A methionine in a loop of the cupin type-1 domain-containing protein from Pelagomonas calceolata is the landmark of the site considered here. Its flexible, nonpolar side chain follows a stretch rich in glycine and lies near a short helical segment. The binder is a nanobody (VHH) of 115 residues.

The target sequence is: MASPDVVCQPCGSALGAPTKEFGGAKMWLKKDLPDGRQVQRIFIPKGFDWVKTISPMLSKAGEGPVMWCPVTHFGYLESGSMGIKFKDDPDNIKIIKAGETYLVPPGHIPVMNEDAVMVEFTQDTTYTSAEVQAKMKD

The starting nanobody sequence is: QVQLVESGGGLVQAGGSLRLSCAASGFTVGDNAMAWYRQAPGKEREWVAAIWSYKDIIKYADSVKGRFTISRDNAKNTVYLQMNSLKPEDTAVYYCYVFPGNEYWGQGTQVTVSA

Folding the sequences together gives this model.
């Protein structure tokens, strides 16, 4: 029996072309792991506008617009910083800095004052379903 | 200061048409996601249509699809809702809304559709 492959892309500095690009953001995705696990490496540029770029992709026809990210994010900020604006406390922007791990509950949007790179671990398919991935083809 | 002013509501018979306008100031309509919502008496405010600045993506609630058309005129900084084939169920106050994570609503315009 062959030993298991213990390295899950997207890790390391030698990543190939991103799986998807949108609004200047880039995602390197590893899925089809046991128990529905996914690993995502994400680049989000300074000035990224989540409502402009992501909201329409998550907003399904016939349903109301998705104005706030509905996903819990569990990850590690590799470089830069990421501001988080919460629906329930919008004047109090929380800052995640490089080297920090984070768990961000639903009802937020990012506020990007500099470029950031992060690695996230999830079983949620909201951003990575075939339907949403097809909408991210530009 | 952000301001949204809806107009164009009124009384119309079923099967008729109305065009609502939402004049915006304090921001650029073409750079923002915009939406129409409506609220009937005794009901929660419900989404009707949205237009995003990204690729001019447009989406509608199922109850109005094929009858209503959202559009914008960037030169006039205005969003429109063309409502055709109106039904009594469309009776509501219609509100314009702007997204960039802030809750800015207009004062609303009354639409009444008689049988």
């Amino acid at each position: 029996m062959a030993s298991p492959d213990v390295v899950c892309q997207p890790c390391g500095s030698a990543l190939g072309a991103p799986t998807k690009e949108f609004g200047g953001a880039k995602m390197w995705l590893k899925k089809d792991l046991p128990d529905g696990r996914q690993v995502q490496r994400i680049f989000i540029p300074k000035g990224f506008d989540w409502v402009k770029t992501i909201s329409p992709m998550l907003s399904k026809a016939g349903e109301g617009p998705v104005m706030w990210c509905p996903v819990t994010h569990f990850g590690y900020l590799e470089s830069g910083s990421m501001g988080i604006k919460f629906k329930d406390d919008p004047d109090n922007i929380k800052i995640i800095k490089a080297g920090e791990t984070y768990l961000v509950p639903p009802g937020h949007i990012p506020v990007m004052n500099e470029d950031a790179v992060m690695v996230e671990f999830t079983q949620d398919t909201t951003y990575t379903s075939a339907e949403v991935q097809a909408k991210m083809k530009d | 200061q952000v301001q949204l002013v809806e107009s164009g509501g009124g009384l119309v018979q079923a099967g008729g048409s109305l065009r609502l306008s939402c004049a915006a100031s304090g921001f650029t309509v073409g750079d923002n996601a915009m939406a129409w919502y409506r609220q009937a008496p005794g009901k929660e405010r419900e989404w009707v249509a949205a237009i995003w600045s990204y690729k001019d993506i447009i989406k509608y609630a199922d109850s109005v699809k094929g009858r209503f058309t959202i559009s914008r005129d960037n030169a006039k900084n205005t969003v429109y809702l063309q409502m055709n084939s109106l039904k009594p169920e469309d009776t509501a106050v219609y509100y314009c809304y702007v997204f960039p994570g802030n809750e800015y609503w207009g004062q609303g315009t009354q639409v009444t559709v008689s049988a």

Numbering runs sequentially along each chain and follows no antibody convention. All structures and changes in binding come from computation, not measurement.

In the starting complex, that methionine, target M67, lies against Y97 and F99 of the binder's CDR3. From CDR2, W52 hydrogen-bonds to target S55 and rests on target S55, P56, S59 and P65, while framework W47 covers the target loop from E63 to P65. Each mutant is made from, and compared with, the working design, meaning the best sequence found up to that point.

Against the target, W52L in CDR2 is predicted to make for a worse binder. With leucine in place, the nanobody can no longer be positioned reliably. Leucine is hydrophobic, but it has neither the breadth of the indole ring nor a side-chain donor for target S55, so it probably cannot span the helix and loop as tryptophan does.

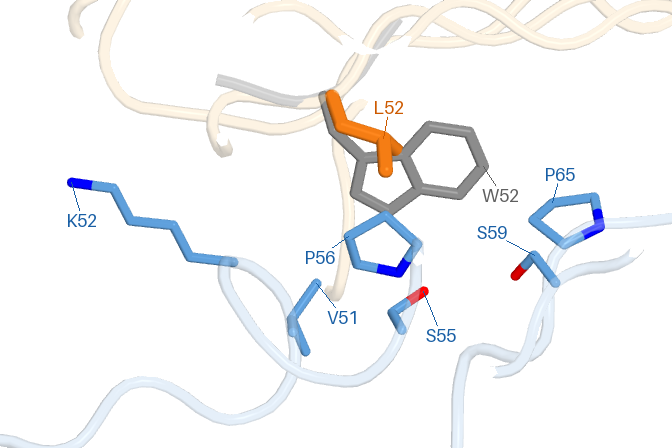
W52L, with the mutant laid onto the earlier design's pose, showing the old side chain in gray, the new one in orange and target residues including S55, P56, S59 and P65 in blue. Only one of the repeated predictions is pictured each time, with dashes for its possible hydrogen bonds; the description keeps to bonds found in a majority of the models.

I57V, also in CDR2, appears inconsequential for predicted binding. Valine leans on target P56 just as isoleucine does, which suggests that the extra carbon adds little to this contact. The working design keeps I57.

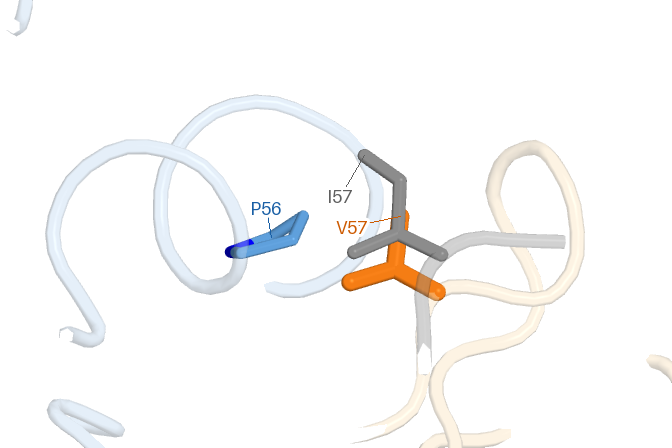
I57V beside target P56.

For the S53K mutant, the computed affinity declines. This CDR2 serine only grazes target K52, and with lysine there the complex has no dependable arrangement. A long, positive side chain next to a target lysine may cause repulsion or crowding, though no modelled contact confirms either.

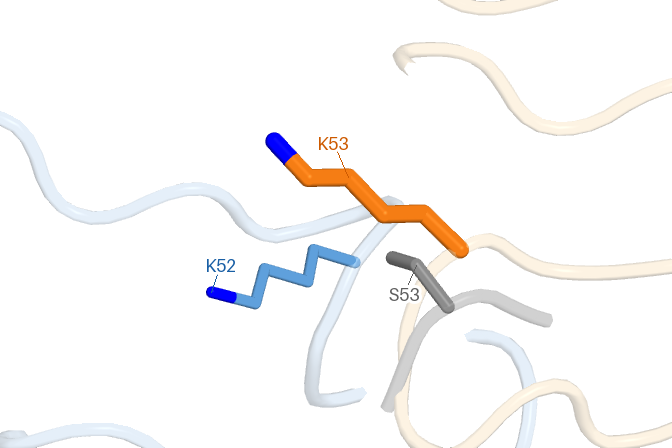
S53K beside target K52.

With K55P in CDR2, affinity for the target is expected to stay put. The binder's lysine makes marginal contact with target D138, and proline makes no lasting contact at all. The opposite charges evidently contribute little, and the loop seems to tolerate a more rigid backbone here. The substitution is not kept.

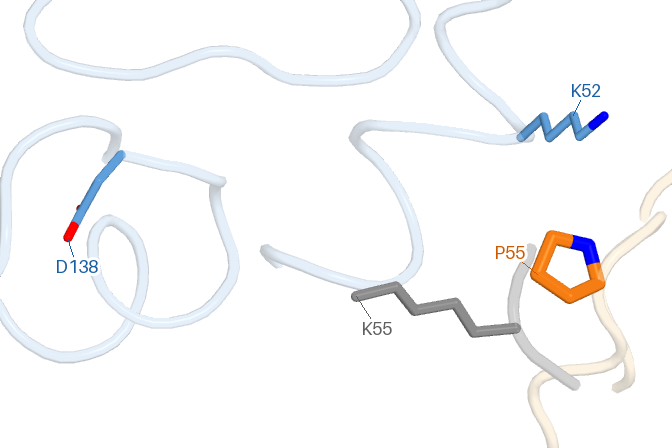
K55P with target K52 and D138.

P100V in CDR3 renders the nanobody far more potent in predicted binding. The proline only brushes target V51, and valine has no persistent contact of its own, so the gains lie elsewhere: binder A33 and W52 now reach target M67, and binder F99 reaches target I109. A plausible reading is that removing proline's constraint on the backbone lets CDR3 and its neighbours settle more closely on this nonpolar patch. The mutant becomes the working design.

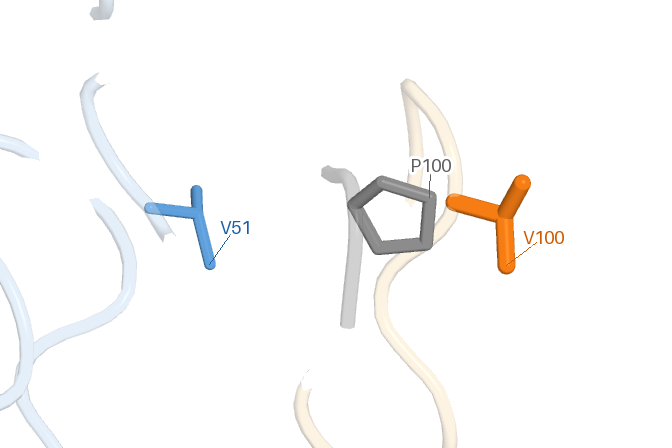
P100V near target V51.

For the binder carrying S53D+E103V, the modelled association is strongly disfavored relative to the working design. In CDR2, D53 gains a salt bridge to target K52. In CDR3, however, E103 had lain against target W68 and hydrogen-bonded to it, and valine scarcely reaches that ring. Binder W52 also loses target M67, and binder K59 loses its hydrogen bond to the backbone of target P56. These losses seem to outweigh the new charge pair, but the cost cannot be assigned to either substitution alone.

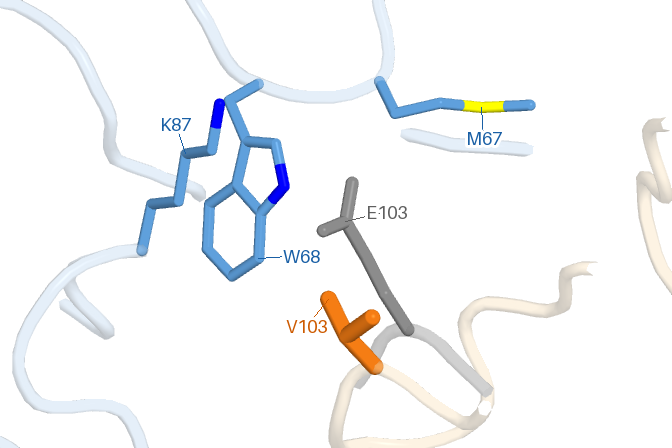
E103V with target M67, W68 and K87.

N102K in CDR3 makes for an essentially unchanged binder in the prediction. Lysine keeps the asparagine's contact with target P90 and adds a salt bridge to target D91, while the adjacent binder E103 gives up its hydrogen bond and packing with target W68. The gain and the loss may roughly cancel. The working design stays as it is.

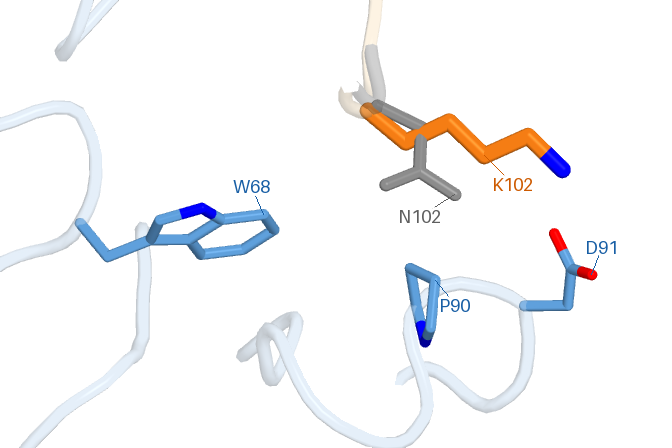
N102K with target W68, P90 and D91.

Y54M+F99E appears highly detrimental to predicted binding. In the working design, Y54 of CDR2 lies along target K52, P56 and M57, and F99 sits among target V51, M67, W68 and I109. The mutant cannot be placed on the target with any certainty. Burying a carboxylate among those nonpolar groups would be costly, which makes F99E a natural suspect, but its effect is not separated from that of losing the tyrosine ring.

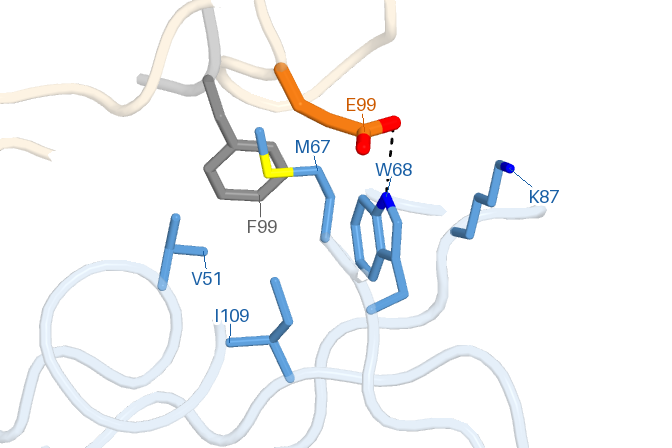
F99E with target V51, M67, W68, K87 and I109.

For the F99W mutant, the predicted affinity declines. Tryptophan still meets target V51, W68 and I109, but no longer M67. Binder A33 and W52 lose M67 as well, and binder N102 leaves target P90; a new contact between binder Y54 and target T53 does not make up the difference. The larger ring probably shifts the nanobody away from the methionine, so aromatic character alone does not seem sufficient here.

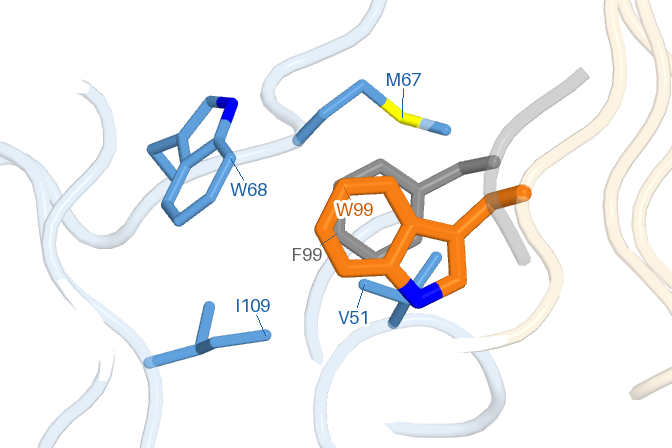
F99W among target V51, M67, W68 and I109.

With W52M+K59Q in CDR2, affinity is expected to decrease sharply. The tryptophan it removes extends from the target helix to P65 and M67. The lysine hydrogen-bonds to the backbone of target P56 and S59, although it also sits near the like charge of target K135. No trustworthy binding geometry emerges for the mutant. Any relief of repulsion is presumably small beside the loss of packing and hydrogen bonds, and the pair does not reveal each substitution's share.

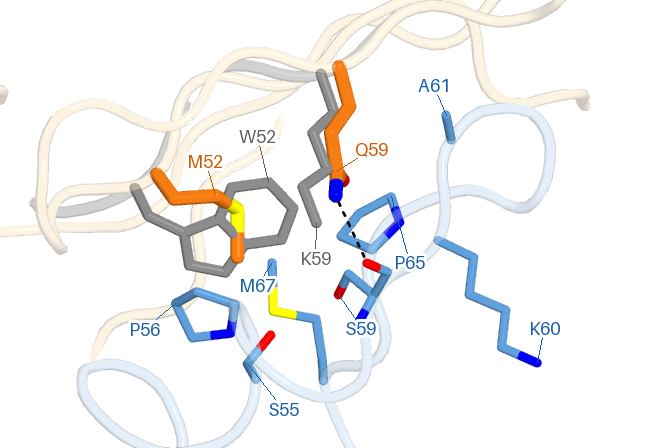
W52M+K59Q with target S55, P56, S59, P65 and M67 among the residues drawn.

K59R renders the binder neither more nor less potent, according to the model. Arginine keeps the hydrogen bond to the backbone of target S59, loses the one to target P56, and moves its packing from target S59 to A61. It remains close to target K135. One long, positive donor seems to serve about as well as the other, and K59 is retained.

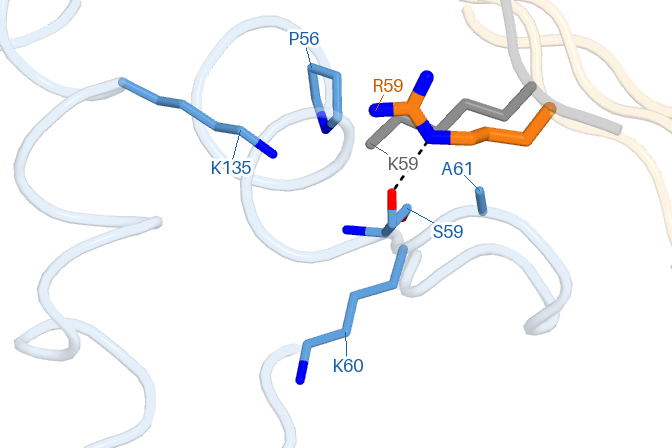
K59R with target P56, S59, K60, A61 and K135.

For the binder carrying W52L, now on the P100V background, the computed association is strongly disfavored relative to the working design. Leucine again leaves the nanobody without a well-defined position. In this background the tryptophan touches target M67 in addition to its original partners, so the smaller side chain may have more to forfeit than it did in the starting sequence.

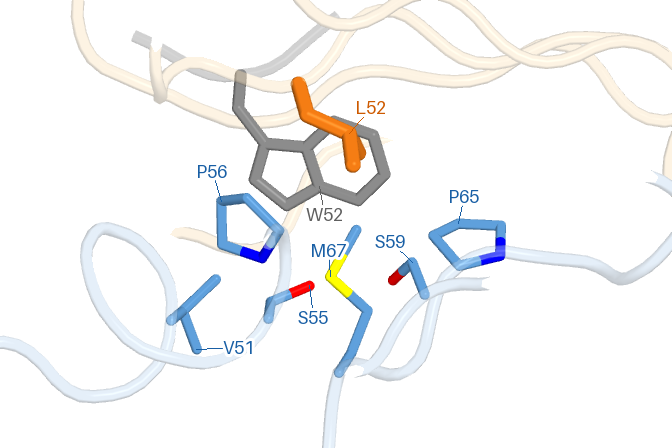
W52L with target V51, S55, P56, S59, P65 and M67.

Against the target, W52Y is predicted to make for a much worse binder. Tyrosine stays against target S55 and P56 and hydrogen-bonds to target S59 instead of S55, but it does not reach P65 or M67. Binder Y54 also loses target K52. The single ring apparently covers the helical side of the site without extending to these loop residues, as the fused rings of tryptophan do.

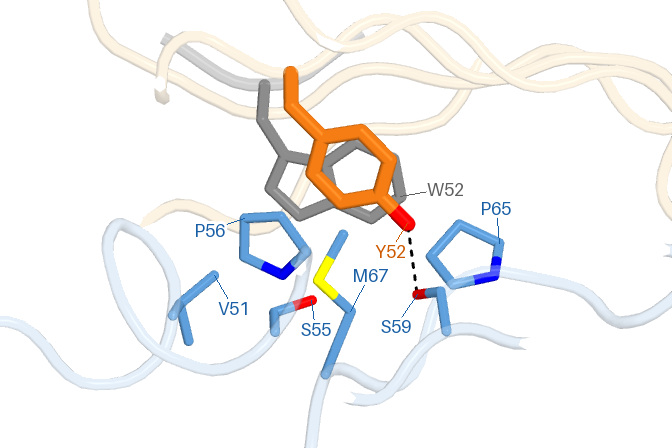
W52Y with target V51, S55, P56, S59, P65 and M67.

W52M on its own appears severely detrimental to modelled binding. The tryptophan's packing and its bond to target S55 give way to a complex of uncertain geometry. A flexible thioether is probably no better than leucine at replacing a broad, rigid surface. This substitution is enough to cause a large predicted loss without the K59Q that accompanied it earlier.

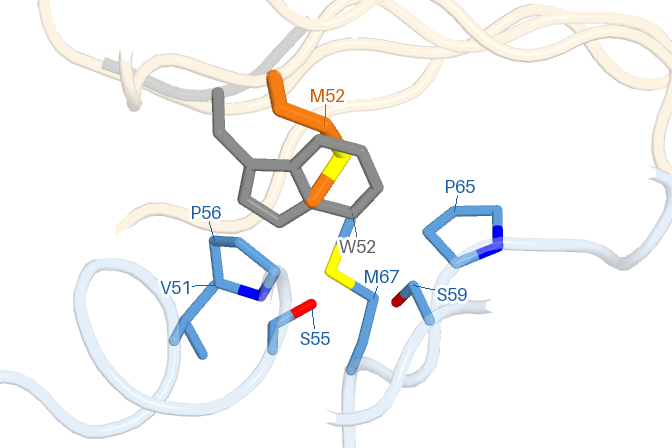
W52M with target V51, S55, P56, S59, P65 and M67.

For the A50I mutant, the computed affinity improves. Alanine at this CDR2 position touches only target P65, whereas isoleucine reaches both P65 and M67. In exchange, binder A33 and W52 lose contact with M67, and binder W47 with target G62. The branched side chain probably fills the space beside the methionine better than the contacts it displaces. A50I joins P100V in the working design.

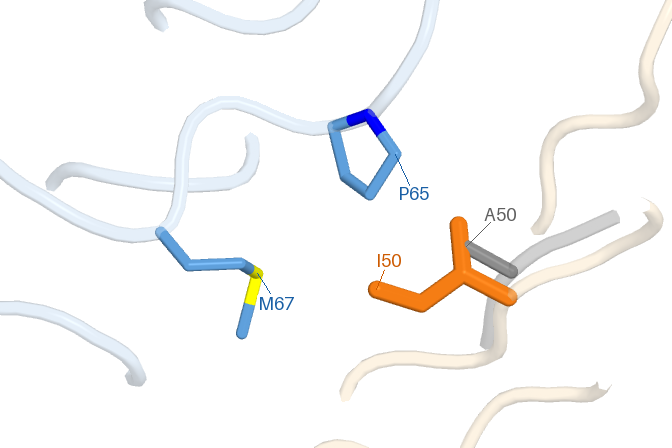
A50I beside target P65 and M67.

With Y54D+N102K, affinity for the target is expected to increase. Aspartate keeps the contact with target K52 but gives up the tyrosine's packing against target P56 and M57 and its hydrogen bond to the backbone of target K137. Binder K102 rests on target P90 and forms a salt bridge with target D91, and binder W47 regains target G62.

Each new charge lies near an opposite one, so better electrostatic matching is a reasonable inference, although D54 forms no modelled salt bridge. N102K alone was neutral, which hints at a role for Y54D, but that comparison predates A50I and the credit must remain with the pair. Both substitutions are carried forward.

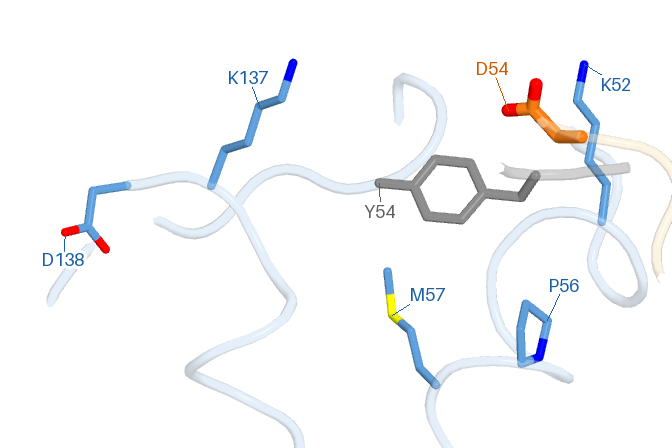
Y54D with target K52, P56, M57, K137 and D138.

I57V+G101S leaves the nanobody's predicted potency about where it was. Valine now only skims target P56, and serine in CDR3 preserves the glycine's hydrogen bond to target K85, as might be expected of a bond made through the binder's backbone. Binder K59 is also no longer close to target K135. These changes may be individually minor or may offset one another, and neither substitution is adopted.

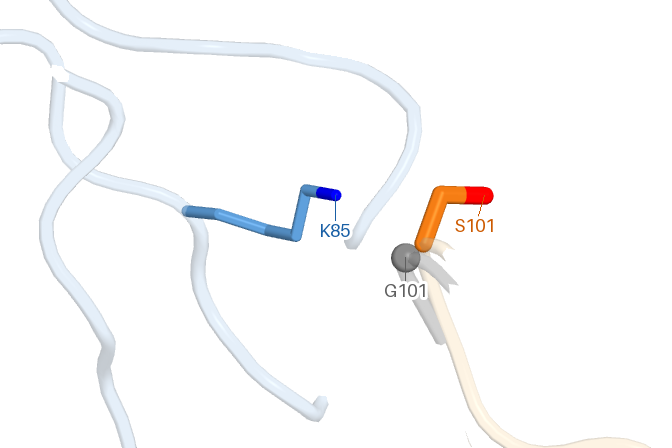
G101S beside target K85.

For the binder carrying F99I, the predicted association is disfavored relative to the working design. Isoleucine holds on to target M67 and W68 but loses V51 and I109, and the salt bridge between binder K102 and target D91 disappears. It seems too short to span the patch, whereas tryptophan seemed too bulky to sit in it properly. Phenylalanine stays.

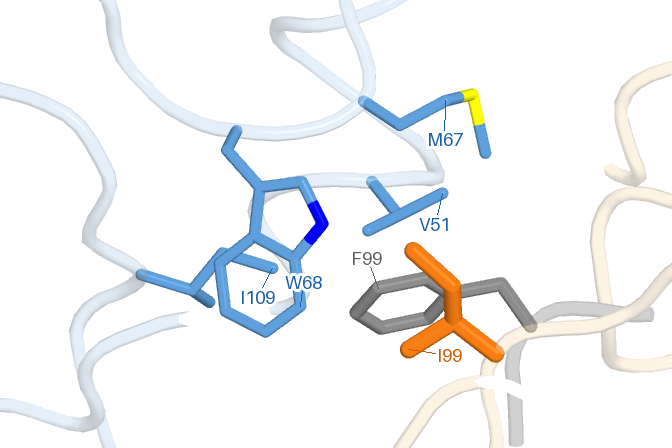
F99I among target V51, M67, W68 and I109.

The best design overall is A50I+Y54D+P100V+K102 in its final side chains at the four altered positions, that is, the mutant A50I+Y54D+P100V+N102K. It is predicted to bind far better than the starting nanobody, and its interface is modelled with confidence.

Its sequence is: QVQLVESGGGLVQAGGSLRLSCAASGFTVGDNAMAWYRQAPGKEREWVAIIWSDKDIIKYADSVKGRFTISRDNAKNTVYLQMNSLKPEDTAVYYCYVFVGKEYWGQGTQVTVSA

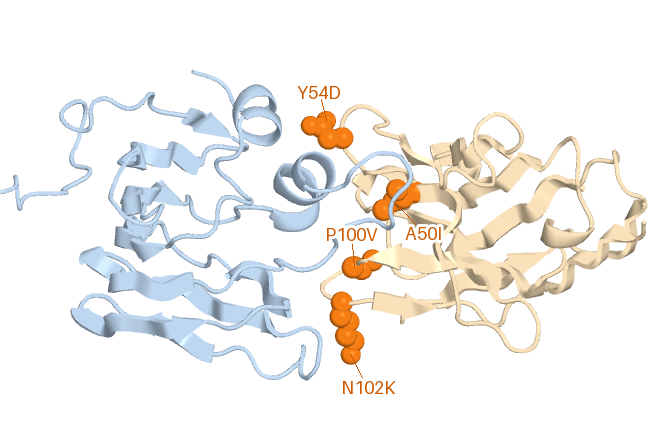
The whole final complex, with the target in pale blue, the binder in pale orange and the side chains that differ from the start as orange spheres.

Taken together, the predictions favor a binder that fits closely over the target's nonpolar surface around P65 and M67 while also holding the helix at V51, S55 and P56. Binder positions 52 and 99 carry this core. Position 52 calls for tryptophan, which spans helix and loop and hydrogen-bonds to target S55, and position 99 for phenylalanine, which reaches target V51, M67, W68 and I109 together. Isoleucine at binder position 50 extends the packing, alongside W47 and Y97. Valine is much preferred to proline at position 100, apparently for its effect on neighbouring residues.

Around this core, the predictions favor binder D54 and K102 as a pair, facing target K52 and D91 respectively. They accept lysine or arginine at binder position 59 as a donor to the target backbone, and leave some latitude at binder positions 55, 57 and 101. They disfavor leucine, methionine or tyrosine in place of W52, a larger ring or a shorter side chain in place of F99, a lysine at binder position 53, and the combinations S53D+E103V and Y54M+F99E. A new salt bridge at the rim does not by itself ensure better predicted binding, and is best sought where it leaves the hydrophobic core intact.